Engineer: The target is an HTH arsR-type domain-containing protein: MAFAKTFKALSDPVRRDILILLKDGEKKSAGEISSHFSLTDATISHHLSILKQALLIKQTKEKNYIYYELNISVFEDVMMWFSEFFNKKE

The starting nanobody, numbered sequentially along the chain, is: QVQLVESGGGLVQPGGSLRLSCAASGFTFSDEVMSWVRQAPGEGFEWVSSISPRGRTRDGDSAKGRFTTSRDDAKNTLYLQMSNLQPEDTGVYYCATILLPKGRGFEYSWGQGTQVTVSS

Structure prediction before any mutation:
């Protein structure tokens, strides 16, 4: 797992809010995502690229549409890893 | 507002068993990783175990083979079944979670803890 990309992806509040939006488990287009944030398509595409590079989201193509969804297994693994390190005696 | 309330601690003899519970409220329990953390007297905090929303567990060295972590999402409750307890397991056991709230960084929430004392 590329922890550096994960930390970069999670460092931005818009990207965290995109992940929260996707936690309902529903696929969403970039346009649908941008409408929830009132952001331009270019801004949303940039954030989605960073999240995709961190493997936190997946991209699928259905007919002429591109959809995004939370990569539940990766997100869960990331949160499980964070849970091990806080207040740990070393 | 996030609340985590542990219960089930007490005095037990070596080799004994206890079941700890943690009642959670103020967040969507079924969406979050939940953890047990303990603090022995005069020591720092030690991660005991974590359980994912899908029920997958990770155990620290102290828990392997002796403690079982489970969750009941319908009751918003986290459990720790402890067996073969030894004096070194004495401490305060905390229920904890890491949240990703909108517009804020990671937030860590802890309960007040429940005392487990293993002594003859």
């Amino acid at each position: 797992m590329a922890f550096a990309k994960t930390f970069k992806a999670l460092s931005d509040p818009v990207r965290r809010d995109i992940l929260i939006l996707l936690k309902d488990g529903e696929k969403k287009s970039a346009g649908e995502i941008s409408s929830h944030f009132s952001l331009t398509d270019a801004t949303i595409s940039h954030h989605l690229s960073i999240l995709k590079q961190a493997l936190l989201i997946k991209q699928t193509k259905e007919k002429n549409y591109i959809y995004y969804e939370l990569n539940i297994s990766v997100f869960e693994d990331v949160m499980m890893w964070f849970s091990e390190f806080f207040n740990k005696k070393e | 507002q996030v609340q985590l309330v542990e219960s089930g601690g007490g005095l037990v003899q070596p080799g004994g068993s206890l079941r700890l519970s943690c009642a959670a409220s103020g967040f969507t329990f079924s969406d979050e990783v939940m953890s047990w953390v303990r603090q022995a007297p005069g020591e720092g905090f030690e991660w005991v175990s974590s359980i994912s929303p899908r029920g997958r567990t990770r155990d620290g060295d102290s828990a392997k083979g002796r403690f079982t972590t489970s969750r009941d999402d319908a009751k918003n409750t986290l459990y720790l079944q402890m067996s073969n307890l030894q004096p070194e397991d004495t401490g305060v056991y905390y229920c904890a979670t890491i949240l990703l709230p909108k517009g804020r960084g990671f937030e860590y929430s802890w309960g007040q803890g429940t005392q487990v004392t293993v002594s003859s």

Analyst: Every structure and binding outcome here comes from prediction, and none from measurement.

Engineer: What does I98→N + K102→D do in the nanobody's CDR3?

Analyst: Predicted binding is sharply reduced, and the variant has no reliable docking position. In the starting design, I98 sits against the target's M79, F82, S83 and F86, while K102 lies along its D17 and I20. Asparagine brings a polar group to a mostly oily patch, and aspartate puts a negative charge near D17. Either could be responsible.

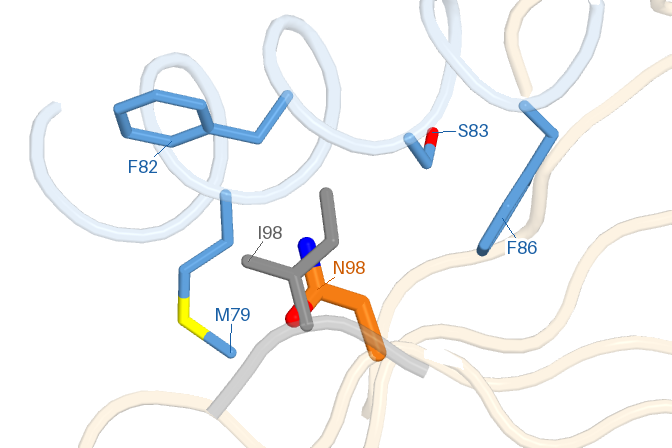
I98→N by target M79, F82, S83 and F86, with the old side chain gray, the new one orange and target residues blue. Each close-up shows one of several predicted models, with close polar atoms joined by dashes; the discussion ignores those that don't recur across predictions.

Engineer: How about D31→Y + K102→W?

Analyst: This variant is expected to be a stronger binder, and it becomes the template. In CDR1, D31 only grazes the target's K23, whereas tyrosine rests on K23 and D24. Tryptophan keeps the lysine's contacts with target D17 and I20 and extends to L21 and F37. The binder's R54 also picks up target I72. Both rings plausibly bury more surface, though this pairing cannot divide the credit.

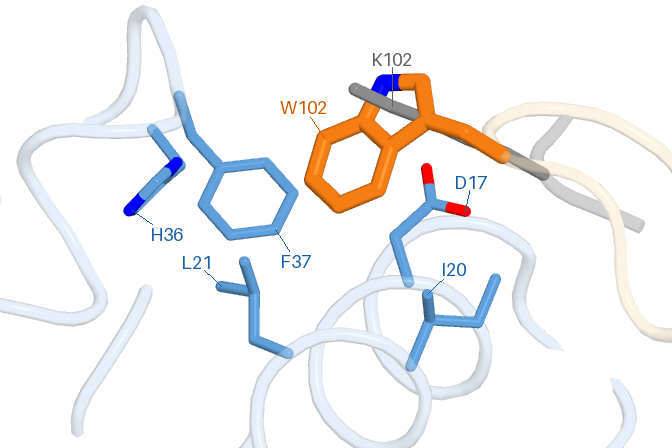
K102→W with target D17, I20, L21, H36 and F37.

Engineer: And G103→L, next to that tryptophan?

Analyst: Predicted binding is reduced. The backbone of this CDR3 glycine hydrogen-bonds to target D17. Leucine loses that bond and merely brushes target R16, while the binder's W102 loses L21 and F37. Glycine may allow a loop shape that positions both the backbone and the neighboring ring.

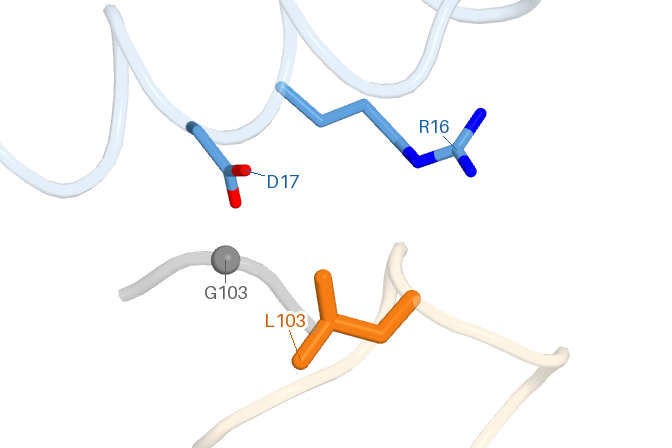
G103→L near target R16 and D17, with the old binder overlaid on the new pose.

Engineer: What happens with W102→P?

Analyst: That is expected to make a weaker binder. Of the tryptophan's target partners, D17, I20, L21 and F37, proline retains only I20. This suggests that the broad ring contributes in its own right, although proline may also constrain the loop.

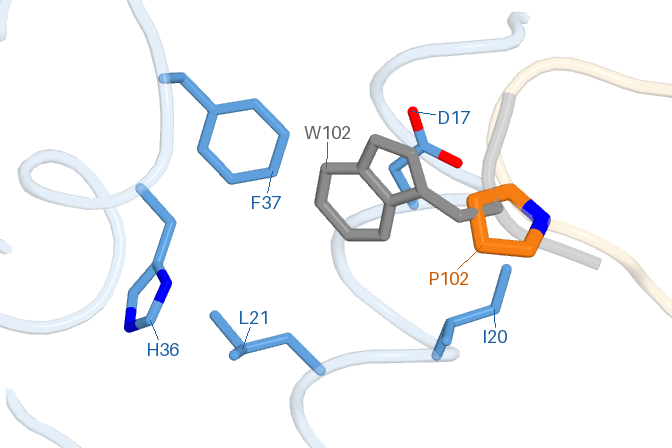
W102→P with target D17, I20, L21, H36 and F37.

Engineer: Take S50→D + L100→V.

Analyst: Predicted binding drops steeply, with no dependable placement of the nanobody. In the template, S50 of CDR2 touches target M80 and hydrogen-bonds to S83, and L100 of CDR3 leans on target I20 and F75. Aspartate may bury a charge beside the methionine, and the shorter valine may not reach its hydrophobic partners. The two effects cannot be separated here.

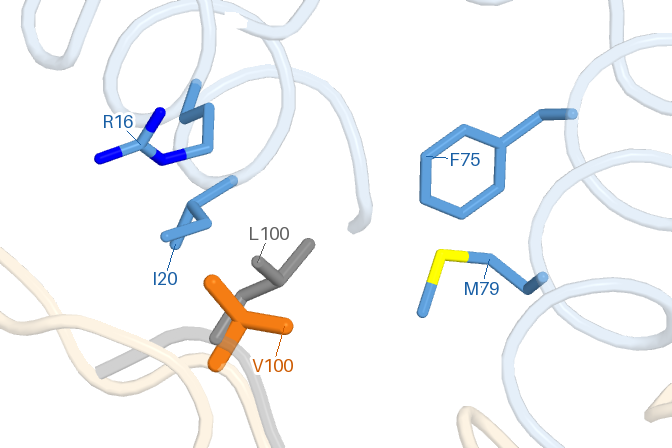
L100→V near target R16, I20, F75 and M79.

Engineer: What about P53→R in CDR2?

Analyst: Predicted binding is essentially unchanged, so the template stays. Proline rests against target E76. Arginine instead touches target I72 and hydrogen-bonds to the backbone of K23. The new contacts may simply offset what is given up.

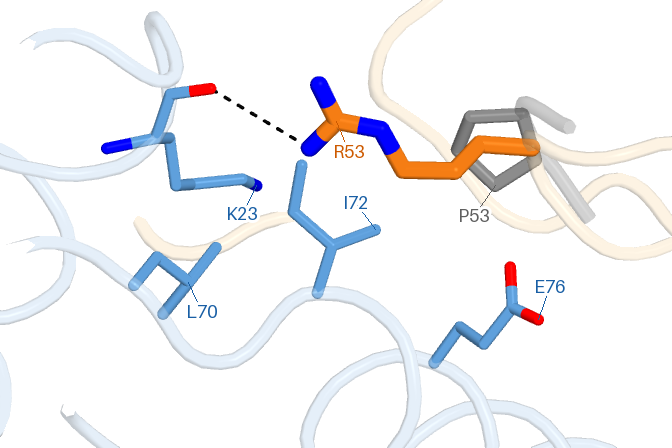
P53→R among target K23, L70, I72 and E76.

Engineer: How does Y31→K + R54→K fare?

Analyst: It is expected to be a much weaker binder, and no convincing complex forms. The template's Y31 covers target K23 and D24. Its R54, in CDR2, lies against target I72, S73 and E76, holding E76 through a salt bridge and a backbone hydrogen bond. Lysine preserves that charge but lacks arginine's flat, multidentate tip. At 31 it removes the ring and puts a positive charge near K23, so either mutation could matter.

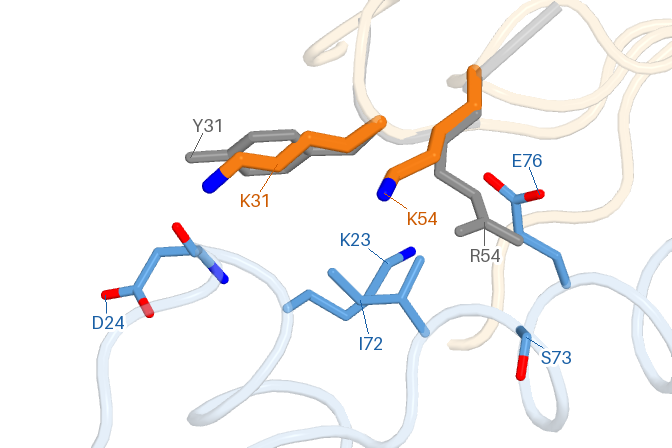
R54→K + Y31→K near target K23, D24, I72, S73 and E76, with the variant overlaid on the earlier pose.

Engineer: And L100→Y by itself?

Analyst: Predicted binding is reduced. Tyrosine keeps the leucine's contacts with target I20 and F75, adds M79 and K23, and hydrogen-bonds to K23. The binder's framework W47 also gains target N87. These contacts do not explain the decline, and they show that a larger footprint is no guarantee of a better design.

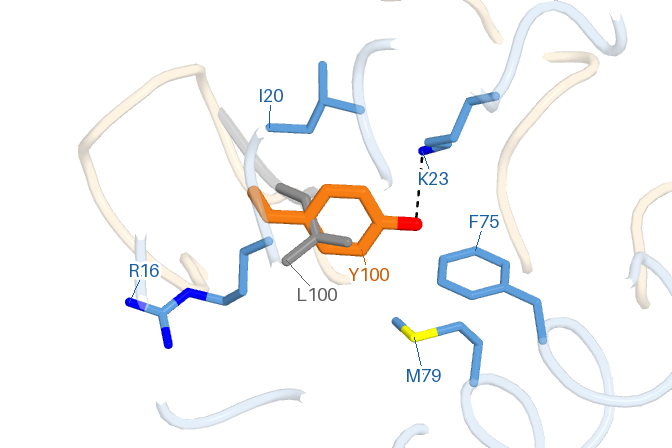
L100→Y with target R16, I20, K23, F75 and M79.

Engineer: What does S35→H do in CDR1?

Analyst: The model gives a far weaker binder with no trustworthy pose. The small serine sits against target F86. A histidine ring probably takes up room that the phenylalanine or nearby binder residues need.

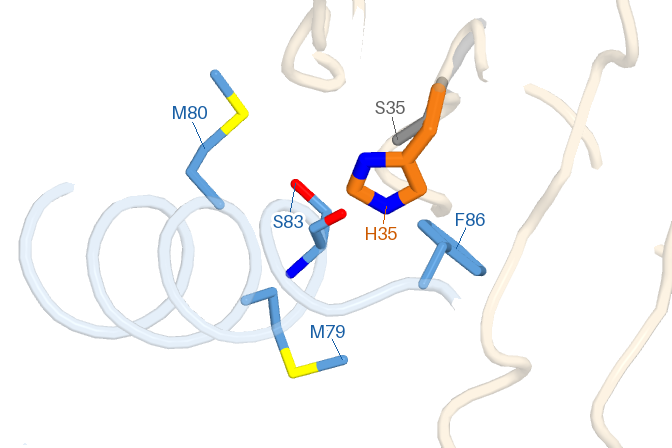
S35→H near target M79, M80, S83 and F86, with the variant superposed on the earlier pose.

Engineer: How about S50→R?

Analyst: Predicted binding falls heavily, and the docking becomes uncertain. Serine fits against target M80 while hydrogen-bonding to S83, and a long, charged arginine probably cannot fit there. The earlier aspartate variant is consistent with this site disfavoring charge, though it carries a second mutation.

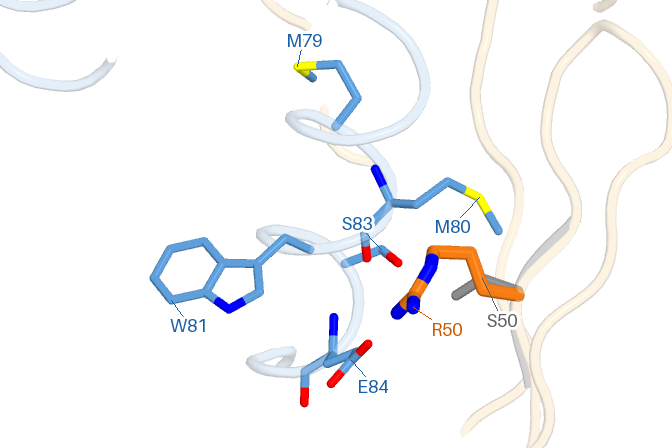
S50→R near target M79, M80, W81, S83 and E84, with the variant placed on the earlier pose.

Engineer: What comes of A96→I + Y108→M?

Analyst: A much weaker binder is expected, without a well-defined position on the target. Both CDR3 residues touch target F86 in the template. Isoleucine may crowd that ring, while methionine replaces an aromatic partner with a flexible chain. Neither can be singled out.

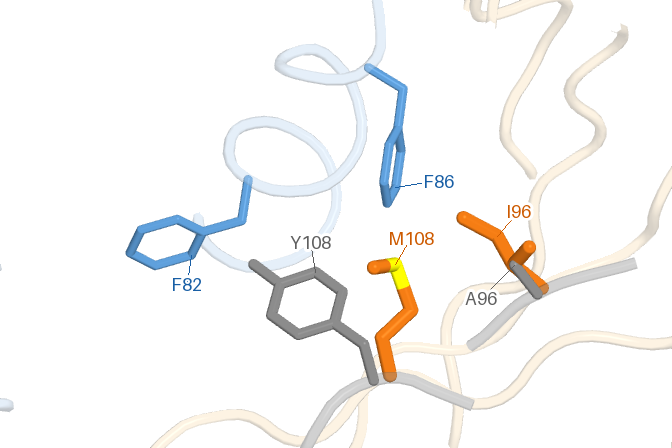
Y108→M + A96→I beside target F82 and F86.

Engineer: And S52→E in CDR2?

Analyst: Predicted binding is greatly reduced, and no credible pose emerges. S52 hydrogen-bonds to target E76 and nestles between it and M80. Glutamate is longer and brings a negative charge toward the target's E76 and D77, so repulsion and crowding are both likely.

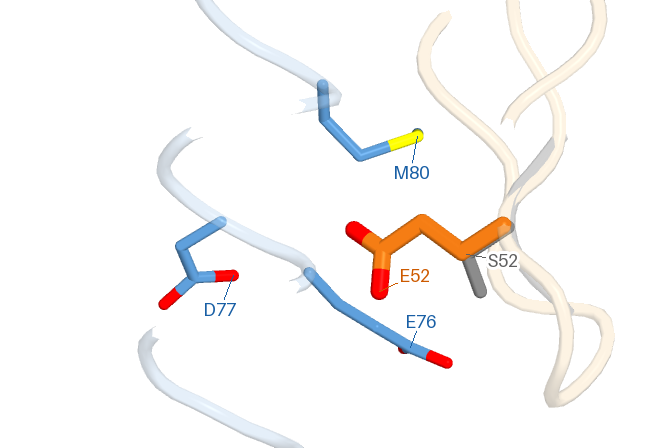
S52→E near target E76, D77 and M80, with the variant overlaid on the earlier pose.

Engineer: What about F106→W + Y108→D in CDR3?

Analyst: This variant is expected to be a weaker binder. The template's F106 touches target F82, and tryptophan adds L10, R16 and M79. Aspartate at 108 still meets target F86, but offers it a charge in place of a ring, and the binder's I98 loses target S83. Poorer packing around F86 could outweigh the added contacts, or the tryptophan itself may disturb the fit.

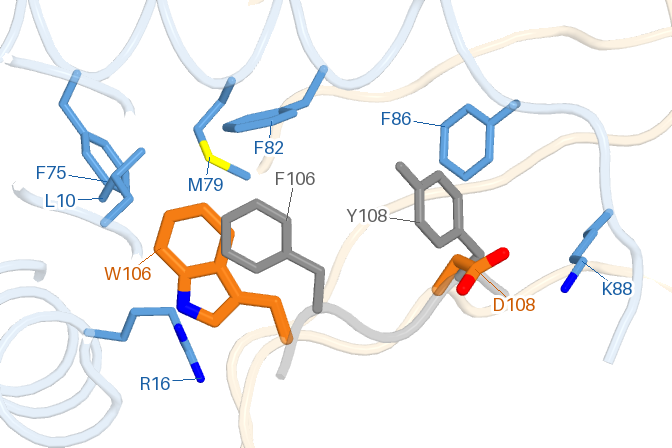
F106→W + Y108→D with target L10, R16, F75, M79, F82, F86 and K88.

Engineer: Take R58→L + W102→D.

Analyst: Predicted binding is reduced by a wide margin. R58 in CDR2 lies on target M80 and forms a salt bridge with E84, while leucine only touches E84. Aspartate at 102 loses target L21 and F37 and hardly reaches D17 and I20. The binder's G103 gains a backbone hydrogen bond to target R16, but that apparently cannot make up for the combined loss of an ion pair and aromatic packing.

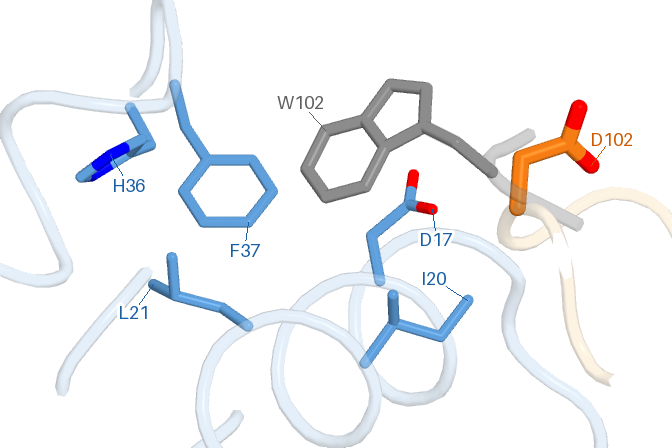
W102→D with target D17, I20, L21, H36 and F37.

Engineer: What does T97→Q do?

Analyst: It is expected to give a far weaker binder. This CDR3 threonine only skims target F86, and glutamine makes no consistent target contact. Elsewhere, the binder's R54 loses target I72, I98 loses F86, and W102 loses L21. Such scattered losses suggest that threonine supports the loop's shape and, through it, the way the whole nanobody sits.

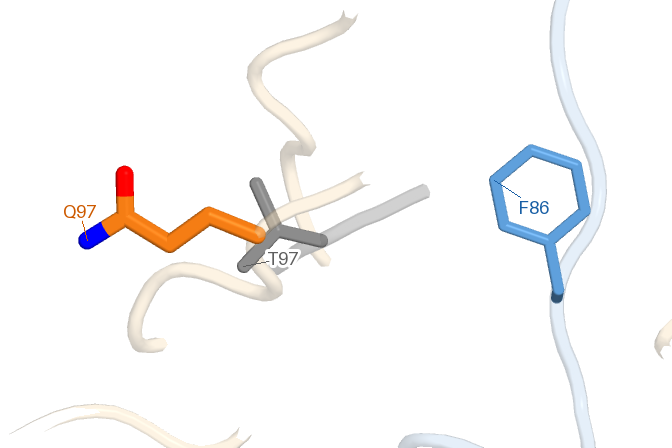
T97→Q beside target F86.

Engineer: And P101→R in the same loop?

Analyst: Predicted binding is improved, and this variant becomes the template. Proline and arginine both make only glancing contact with target D17 and I20, so the contacts do not account for the gain. A freer backbone or a longer-range attraction to D17 is possible, but no salt bridge appears.

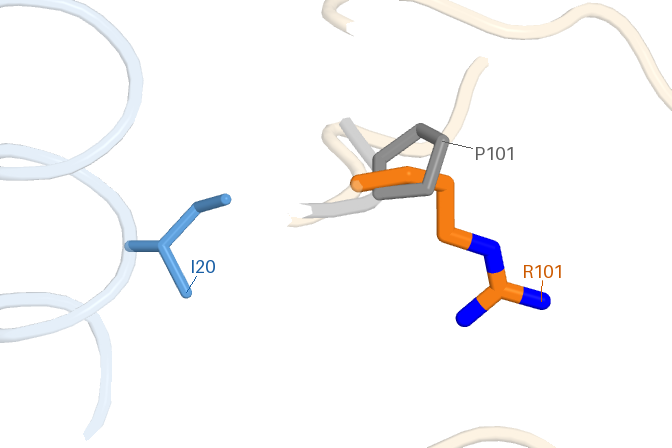
P101→R beside target I20.

Engineer: How does S50→T fare?

Analyst: Predicted binding stays about the same, and the template keeps its serine. Threonine preserves the contact with target M80 and the hydrogen bond to S83, adding some packing against S83. Set beside the aspartate and arginine variants, this suggests that the position suits a small, neutral side chain with a hydroxyl.

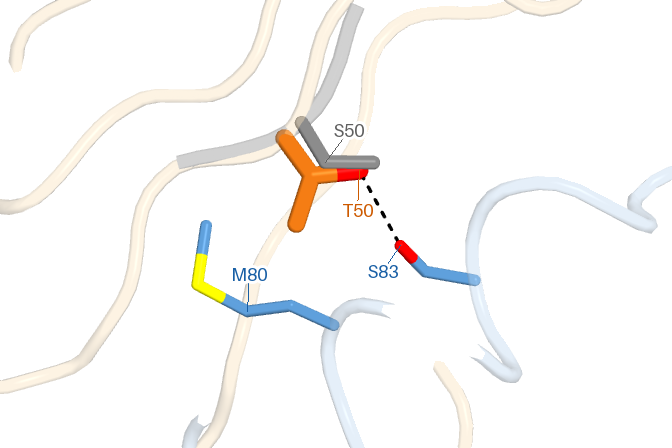
S50→T with target M80 and S83.

Engineer: Which design comes out best overall?

Analyst: The one carrying D31→Y + P101→R + K102→W. It is expected to be a much stronger binder than the starting nanobody, and its interface is modelled with confidence. Its sequence is: QVQLVESGGGLVQPGGSLRLSCAASGFTFSYEVMSWVRQAPGEGFEWVSSISPRGRTRDGDSAKGRFTTSRDDAKNTLYLQMSNLQPEDTGVYYCATILLRWGRGFEYSWGQGTQVTVSS

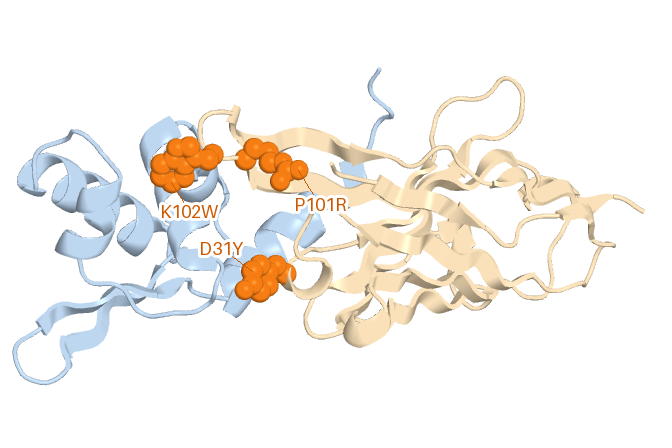
The whole final complex, with the target pale blue, the binder pale orange and side chains that differ from the start as orange spheres.

Engineer: So what does this target want from a binder?

Analyst: The predictions favor hydrophobic cover for its nonpolar helical surfaces, with matched charges alongside. The binder's W102 spreads across target D17, I20, L21, H36 and F37, supported by L100 on R16 and I20 and by the G103 backbone bond to D17. The binder's V33, I98 and F106 meet target M79. Target F86 is surrounded by the small S35 and A96, the aliphatic V37 and I98, and the aromatic Y108 and W110.

On the polar side, the binder's R54, R56 and R58 pair with target E76, D77 and E84, respectively. Its E32 pairs with target K23, where Y31 also rests. Small hydroxyl side chains suit binder positions 50 and 52, and arginine is preferred over proline at 101, for reasons that remain unclear.

Single mutations argue against bulky or charged replacements at 35, 50 and 52, tyrosine at 100, proline at 102, and disturbing T97 or G103. Paired mutations suggest, less certainly, keeping the arginines at 54 and 58 and avoiding polar or acidic replacements at 98, 102 and 108. The predictions favor a broad ring where there is room for one, and small residues where the two proteins already fit closely.